The binder covered a surface where a helix, neighbouring strands and several loops meet on a transcriptional regulator of the AsnC family from Bacteroidota. This patch mixes hydrophobic side chains with charged and polar groups, and the binder facing it was a three-helix miniprotein of 67 residues. All structures and outcomes here are computational predictions, untested by experiment.

Target sequence: MDRYDSKILQLLVENARITGADIARKINLSLPAVTERLRKLDRSGYIEKYTIKVNRQQVNLQLMAFIQVWIDHTKSGSVKENLIVLNEVLECHHTAGDYDLLLKVLVKDTLALEELLVKKIKSIKAITRTNTTIILNTYKEEVNTKNFL

Starting binder sequence: SELERLILGMGRYLAILNGYTDPAGIEEFAESMLRALRRAHDLTPEQREYWRRAARQMVALHRRRNQ

This is the structural model for those sequences.
């Protein structure tokens, strides 16, 4: 990946709907050169996927929380595999520290939160403890950095 | 206020769901949530109304589970 590819990725992170023509003008390459670089970035896996960010409030998914998960490592089975299939779970991270996994969850309301905790998470036998922290407000939430150099 | 009482009630049930069993720990968890709400000066009136409704629902859920 060279500095032209890095600049193309930066422009796409800022606006995924930017046209190849606009990229070409901004980085002083021909449109065919930009088109070929975009194709290579996609094929090589530098671009993992194109997606959208939905306004959560407008679709009534307004309750977001972090859930810390402690696991009994002497029990068989894989906790993360049972968690990552849950649609409510947006992120699942294996952490180094006091707890083992950190989940970010998004649900419609407190009934959905209780159901997730009681019926879907705490039902997993290897989970010994959970701690839910409700997010009152989100000031910044980004998937990508803008500096690829 | 009604919002503050509801937030304390929500915090008590969340503490129970988090595995707290002692009354002092449950109250401290609930008080920490109330303090967080009080410090959240940038919440809009719409966001505060959302948390009022969410907290009311959680208190109702707790009552139903205690039946």
């Amino acid at each position: 990946m060279d500095r032209y590819d890095s600049k193309i990725l930066q422009l796409l992170v800022e606006n995924a709907r930017i046209t190849g023509a606009d990229i070409a003008r901004k980085i002083n390459l021909s449109l065919p050169a930009v088109t070929e670089r975009l194709r290579k970035l996609d094929r090589s896996g530098y671009i993992e996927k194109y997606t959208i960010k939905v306004n959560r409030q407008q679709v009534n998914l307004q309750l977001m929380a972090f859930i810390q998960v402690w696991i009994d490592h002497t029990k068989s089975g894989s906790v993360k595999e049972n968690l990552i299939v849950l649609n409510e779970v947006l992120e699942c991270h294996h952490t180094a520290g006091d707890y083992d996994l950190l989940l970010k969850v998004l649900v419609k309301d407190t009934l959905a939160l209780e159901e997730l905790l009681v019926k879907k998470i705490k039902s997993i036998k290897a989970i010994t403890r959970t701690n839910t922290t409700i997010i009152l407000n989100t000031y910044k939430e980004e998937v990508n950095t803008k500096n690829f150099l | 206020s009604e919002l503050e009482r509801l937030i304390l009630g929500m915090g008590r049930y969340l503490a129970i769901l988090n595995g707290y069993t002692d009354p002092a720990g449950i109250e401290e968890f609930a008080e920490s949530m109330l303090r967080a709400l009080r410090r959240a000066h940038d919440l809009t009136p719409e966001q505060r109304e959302y948390w009022r409704r969410a907290a009311r629902q959680m208190v109702a859920l707790h009552r139903r589970r205690n039946q």

At the start, the binder's first helix reached from target Glu114 and Lys122, on the helix, to target Asn131, Thr132 and Ile134, on a strand. Its third helix lay along target Gln62, Leu63, Thr110 and Leu111, and the loop before that helix met target Asn137 and Tyr139. Each mutant was made from the best design so far, called the incumbent, and compared with it. Mutations were carried forward only when a mutant ranked higher.

## Mutant 1: Q57N

Binder Gln57, in the third helix, hydrogen-bonded to target Asp109, Thr110 and the backbone of Leu111. Shortening it to asparagine left the ranking about the same. Asn57 only grazed Thr110, and binder Ala54 lost its backbone hydrogen bond to that residue, so these bonds may have contributed little on balance.

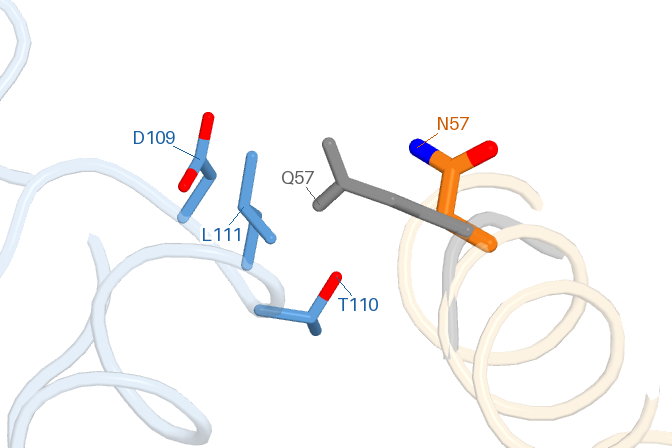
Q57N beside target Asp109, Thr110 and Leu111, with the old side chain in gray, the new one in orange and target residues in blue. The close-ups each come from a single predicted structure, whose polar contacts are dashed; the text follows the consensus of the predictions, so the two can differ.

## Mutant 2: N18F

Phenylalanine replaced binder Asn18, a first-helix residue that hydrogen-bonded to target Asn131 and the backbone of Thr132. The mutant ranked far lower. It had no reliably predicted pose, but a bulky ring unable to make those bonds probably suited the polar strand poorly.

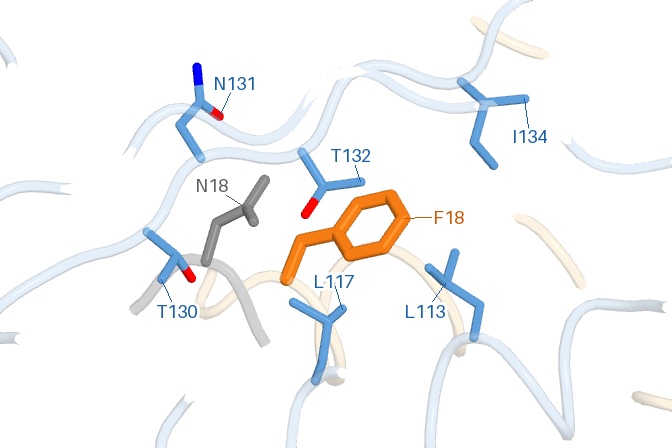
N18F with target Thr130, Asn131, Thr132 and nearby hydrophobic residues.

## Mutant 3: L17A

Binder Leu17, in the first helix, made a hydrogen bond to target Lys122 through its backbone. Trimming it to alanine was expected to hurt, and the binder's placement became uncertain. Alanine has the same backbone groups, which suggests that the larger side chain had mattered too.

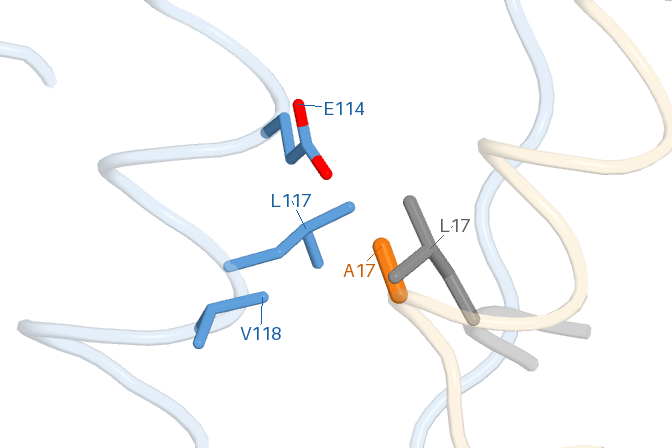
L17A near target Glu114, Leu117 and Val118.

## Mutant 4: L17D

The same binder leucine, with its backbone bond to target Lys122, became aspartate. This mutant ranked lower and yielded no dependable pose. A negative charge may have been unwelcome near the target's hydrophobic Leu117 and Val118 and acidic Glu114.

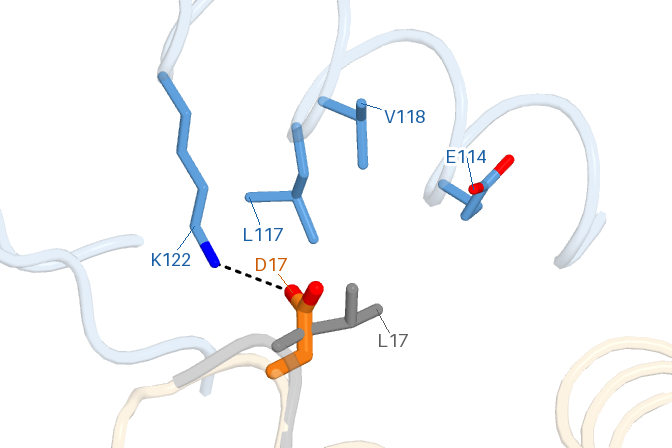
L17D near target Glu114, Leu117, Val118 and Lys122.

## Mutant 5: Y50W

In the third helix, binder Tyr50 rested against target Gln62 and hydrogen-bonded to the backbone of Leu63. With tryptophan there, the design ranked higher and became the incumbent. Trp50 gave up the hydrogen bond but lay across target Gln62, Leu63 and Asp109, so its broader ring probably covered this patch better. Nearby, target Asn137 exchanged a contact with binder Leu43 for a hydrogen bond with binder Asp42.

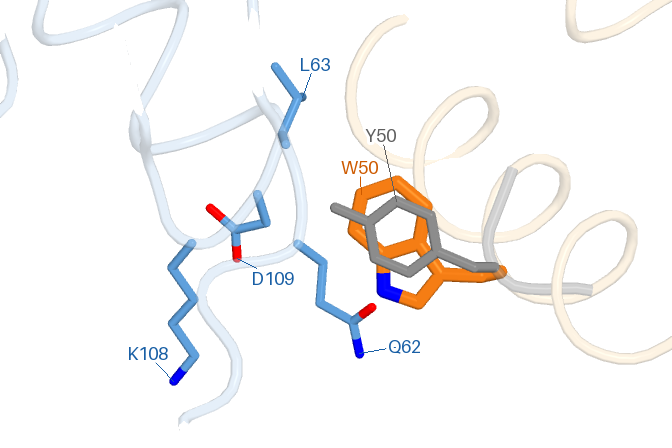
Y50W among target Gln62, Leu63, Lys108 and Asp109.

## Mutant 6: A54R/Q57N

Two third-helix residues changed together. Binder Ala54 had a backbone hydrogen bond to target Thr110, while binder Gln57 bonded to Thr110 and the backbone of Leu111. The pair was expected to hurt. Arg54 leaned on target Asp109 and Asn57 scarcely reached Thr110, while binder Gln47 and Trp51 lost contacts with target Asn137 and Leu63, respectively. Since Q57N had been neutral in the starting design, the bulky arginine was the likelier cause, though it was never tried alone.

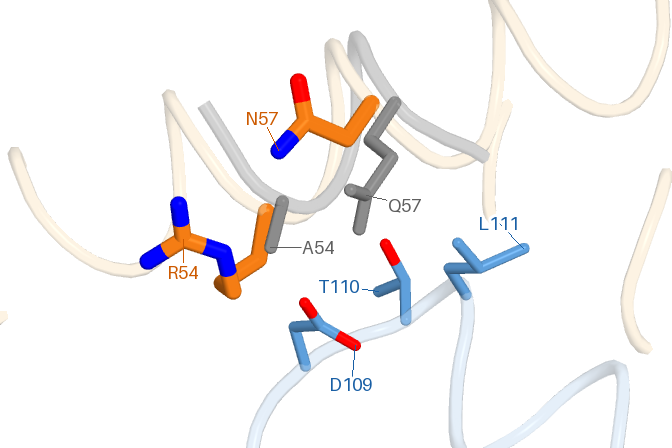
A54R/Q57N beside target Asp109, Thr110 and Leu111.

## Mutant 7: H62Y

Binder His62, late in the third helix, had no consistent contact with the target. Exchanging it for tyrosine made no appreciable difference to the ranking. Tyr62 found no lasting partner either, as would be expected of a position outside the interface.

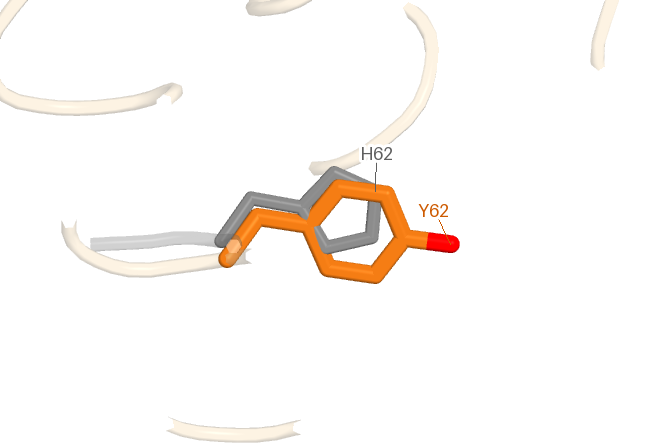
H62Y, with no target residue near enough to be drawn.

## Mutant 8: N18Y

Binder Asn18, still bonded to target Asn131 and the backbone of Thr132, became tyrosine. The design ranked far below the incumbent and could not be placed on the target with confidence. Tyrosine can hydrogen-bond through its hydroxyl, so the trouble it shared with phenylalanine was plausibly the size and shape of the ring.

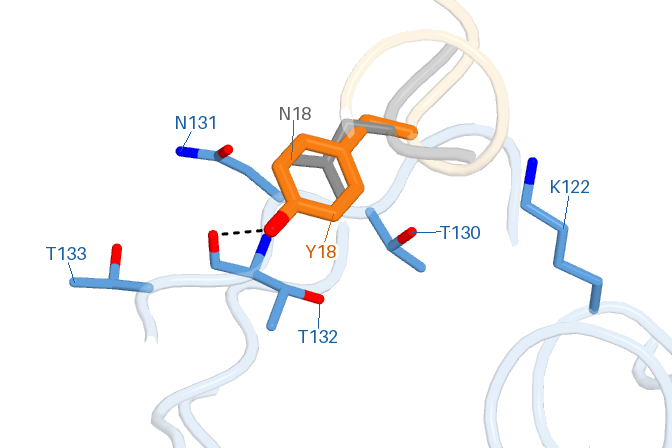
N18Y near target Lys122 and the stretch from Thr130 to Thr133.

## Mutant 9: L17I/L37F

Binder Leu17, with its backbone bond to target Lys122, became isoleucine, and binder Leu37, which brushed target Leu136 from the second helix, became phenylalanine. Together the mutations were expected to help, and both joined Y50W in the incumbent. Ile17 kept the backbone bond and settled against target Leu117 and Val118, while Phe37 pressed on Leu136. Elsewhere, binder Met10, Ala54 and Met58 gained contacts and Leu14 lost some. Fuller hydrophobic packing was the likely benefit, but neither mutation could be credited separately.

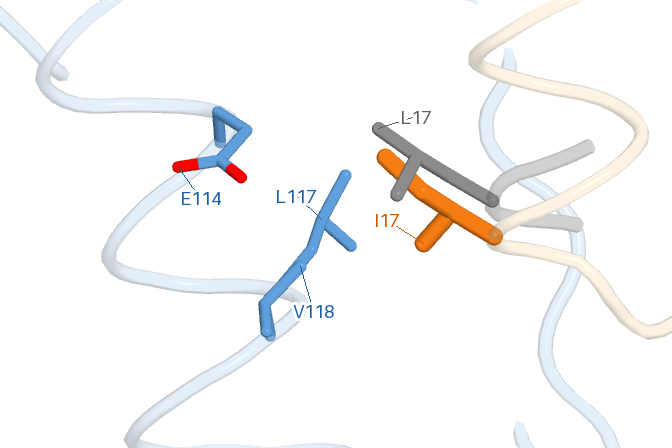
L17I beside target Glu114, Leu117 and Val118.

## Mutant 10: M58P

Proline replaced binder Met58, which lay against target Thr110 and Glu114 from within the third helix. This ranked far lower. Pro58 retained only the Thr110 contact, and neighbouring binder Ala54 and Gln57 each lost an interaction. Proline lacks the amide hydrogen needed for a helical hydrogen bond, so it probably distorted the helix as well as shortening the side chain's reach.

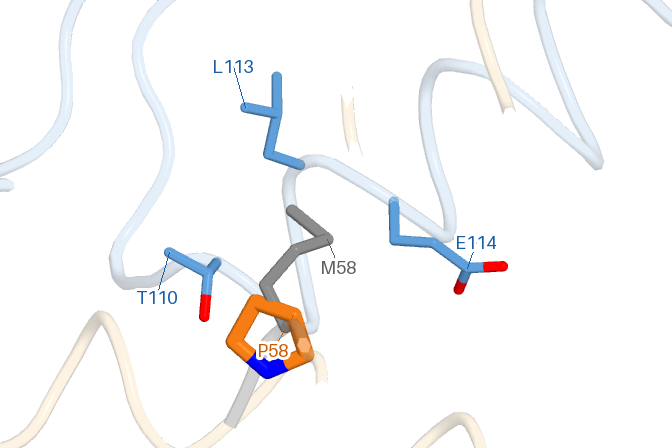
M58P near target Thr110, Leu113 and Glu114.

## Mutant 11: Y13H/I17Y

In the first helix, binder Tyr13 touched and hydrogen-bonded to target Glu114, and binder Ile17 sat against Leu117 and Val118. Changing them to histidine and tyrosine was expected to hurt greatly. His13 made no persistent contact, whereas Tyr17 kept isoleucine's partners and took up a hydrogen bond to Glu114. Binder Met58 lost touch with that glutamate. Reaching Glu114 from a different position may have been a poor substitute, although either mutation could have caused the drop.

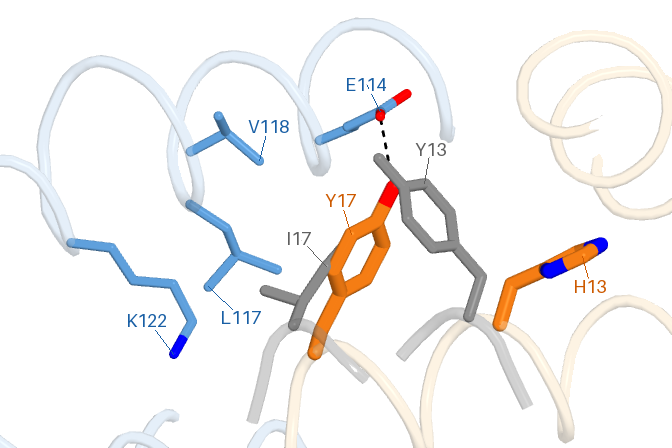
Y13H/I17Y with target Glu114, Leu117, Val118 and Lys122.

## Mutant 12: W50Q

Binder Trp50, spread over target Gln62, Leu63 and Asp109, was changed to glutamine. The result ranked far lower. Gln50 made a hydrogen bond to Gln62 but preserved none of the ring's packing. A surface hydrogen bond competes with water, which may explain why it could not make up the loss.

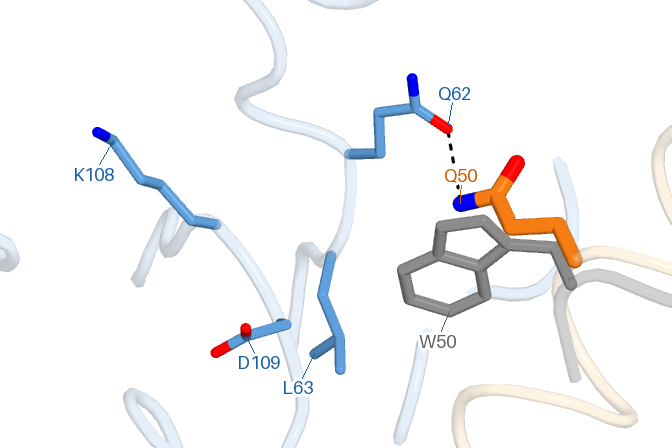
W50Q among target Gln62, Leu63, Lys108 and Asp109.

## Mutant 13: F37R/R65T

Binder Phe37 rested on target Leu136, and binder Arg65, near the end of the third helix, formed a salt bridge with target Glu114. With arginine and threonine in their places, the design ranked far lower. Arg37 hardly met Leu136, Thr65 had no stable partner, and binder Asp42 and Gln47 lost their hydrogen bonds to target Asn137. The lost packing, the lost salt bridge or both could have been responsible.

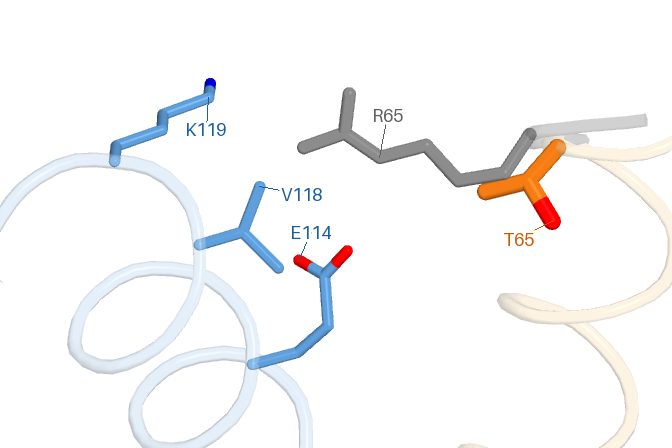
R65T near target Glu114, Val118 and Lys119.

## Mutant 14: W50F

Phenylalanine took the place of binder Trp50 over target Gln62, Leu63 and Asp109. The mutation was expected to hurt, though less severely than glutamine had been. Phe50 contacted only Gln62. Taken with the tyrosine and glutamine results, this suggested that an aromatic ring was useful here and that tryptophan's larger one best spanned the patch.

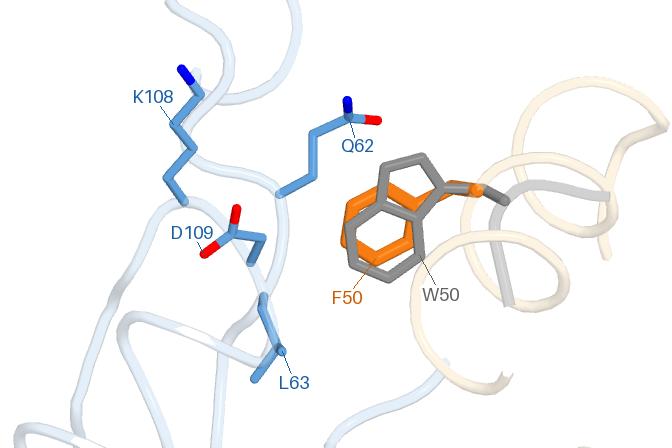
W50F among target Gln62, Leu63, Lys108 and Asp109.

## Mutant 15: I17L/A36L

Binder Ile17, lying against target Leu117 and Val118, reverted to leucine, while binder Ala36, which skimmed target Leu136 from the second helix, also became leucine. The combination ranked lower. Leu17 held Leu117 but missed Val118, and Leu36 gained no firmer contact. Binder Met10 and Met58 also lost contacts. This was consistent with isoleucine fitting position 17 better, but a cost from A36L could not be excluded.

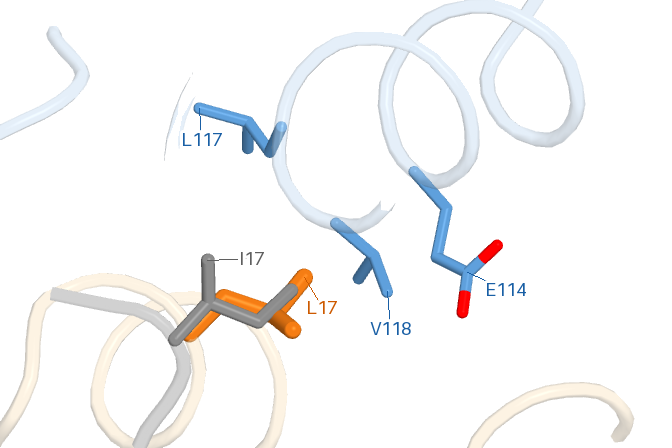
I17L beside target Glu114, Leu117 and Val118.

## Mutant 16: A40P

Binder Ala40, in the loop after the second helix, made only glancing contact with target Leu136. Proline there was expected to hurt. Pro40 did not consistently touch the target, and distant contacts shifted: binder Met10 left target Ile134, and binder Asn18 traded its hydrogen bond to Asn131 for bonds to Thr130 and Thr132. A stiffer loop may have altered how the helices sat.

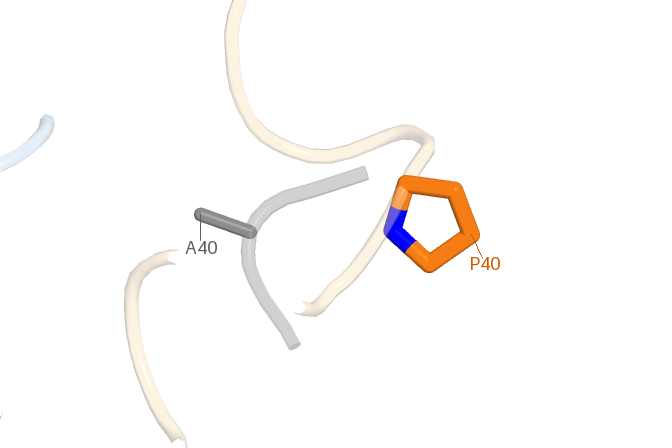
A40P, with the old binder overlaid on the new pose and no target residue close enough to draw.

## Mutant 17: F37Y

This mutation added a hydroxyl to binder Phe37, whose ring lay on target Leu136. The mutant ranked lower. Tyr37 only brushed Leu136, and binder Met10, Ala54 and Met58 lost packing, although Leu14 and Asn18 gained contacts. As with arginine, a polar group seemed ill suited to this hydrophobic spot.

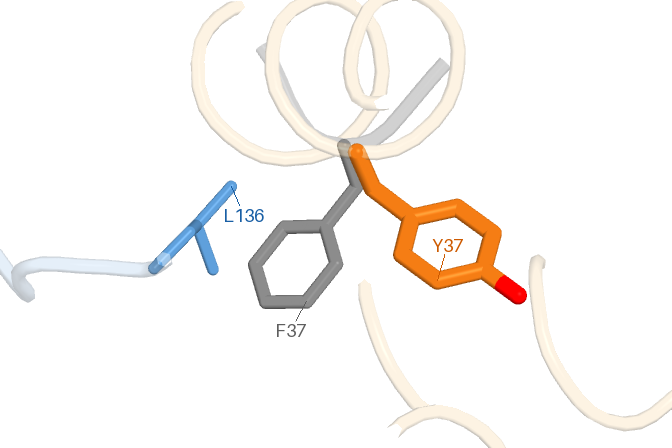
F37Y next to target Leu136.

## Mutant 18: N18D

Binder Asn18 touched target Thr130 and hydrogen-bonded to Asn131 and the backbone of Thr132. With aspartate, similar in shape but negatively charged, the design ranked far higher and became the incumbent. Asp18 nestled along all three residues, hydrogen-bonding to both threonines, keeping the bond to the Thr132 backbone and pairing its own backbone with that of Thr130. Binder Tyr20 now bonded to Asn131 and binder Leu14 regained target Ile134, while Ile17 lost its bond to target Lys122. A compact carboxylate is a good acceptor for hydroxyl and backbone amide groups, which probably explained the fit.

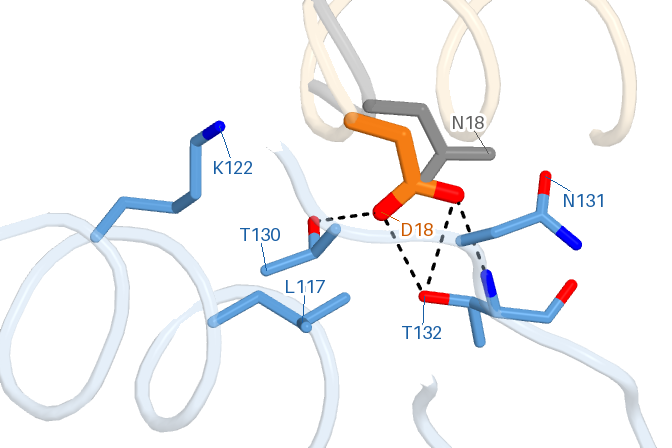
N18D with target Thr130, Asn131 and Thr132, and nearby Leu117 and Lys122.

## Mutant 19: A36S

Binder Ala36, at the fringe of target Leu136, became serine. The ranking was essentially unchanged, so the incumbent stayed. Ser36 touched Leu136 just as lightly, suggesting that either small side chain could serve at this edge.

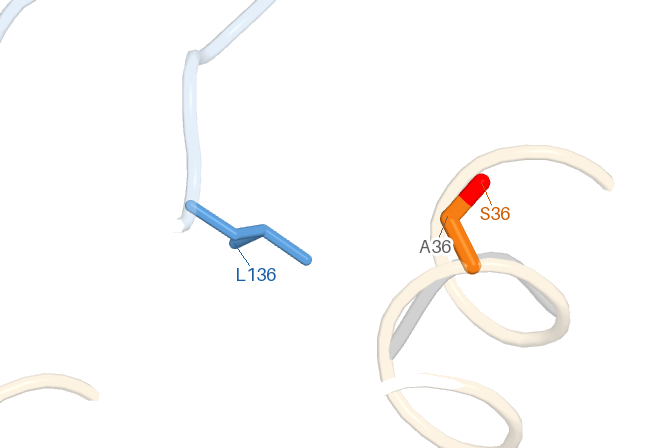
A36S next to target Leu136.

## The resulting design and what the target favored

The best design was mutant 18, which carried L17I/N18D/L37F/Y50W. It ranked far higher than the starting design, and its interface was predicted with confidence.

Final binder sequence: SELERLILGMGRYLAIIDGYTDPAGIEEFAESMLRAFRRAHDLTPEQREWWRRAARQMVALHRRRNQ

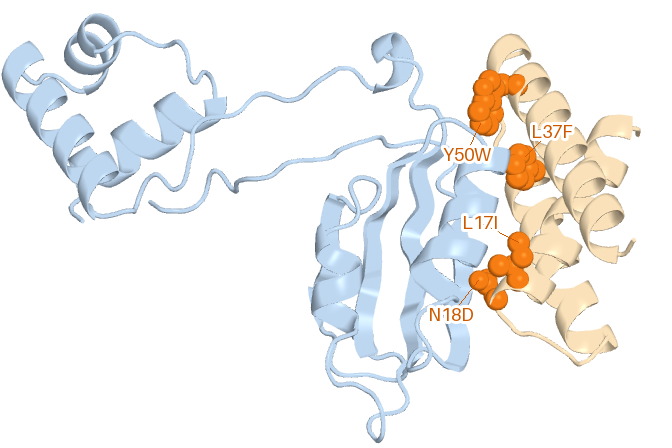
The final complex, with the target in pale blue, the binder in pale orange and the side chains of L17I/N18D/L37F/Y50W as orange spheres.

The predictions most clearly favored aspartate at binder position 18, hydrogen-bonding along the target strand from Thr130 to Thr132, and tryptophan at position 50, covering target Gln62, Leu63 and Asp109. They also favored two hydrophobic residues that were introduced together: isoleucine at 17, against target Leu117 and Val118, and phenylalanine at 37, against Leu136.

Around these, binder Tyr13, Met58 and Arg65 converged on target Glu114. Every mutant that altered one of them ranked far lower, though a second mutation or a proline clouded each case. Binder Met10, Leu14, Trp51 and Leu61 supplied further hydrophobic packing, and Asp42 and Gln47 bonded to the target loop at Asn137, but none of these was varied. Positions 36, 57 and 62 each tolerated a substitution without gain.

The predictions argued against aromatic rings at binder position 18, alanine or aspartate at 17, smaller side chains at 50, polar groups at 37, proline at 40 or 58, and probably arginine at 54. Overall, they favored close-fitting nonpolar side chains over the target's hydrophobic patches and a compact hydrogen-bond acceptor against its polar strand.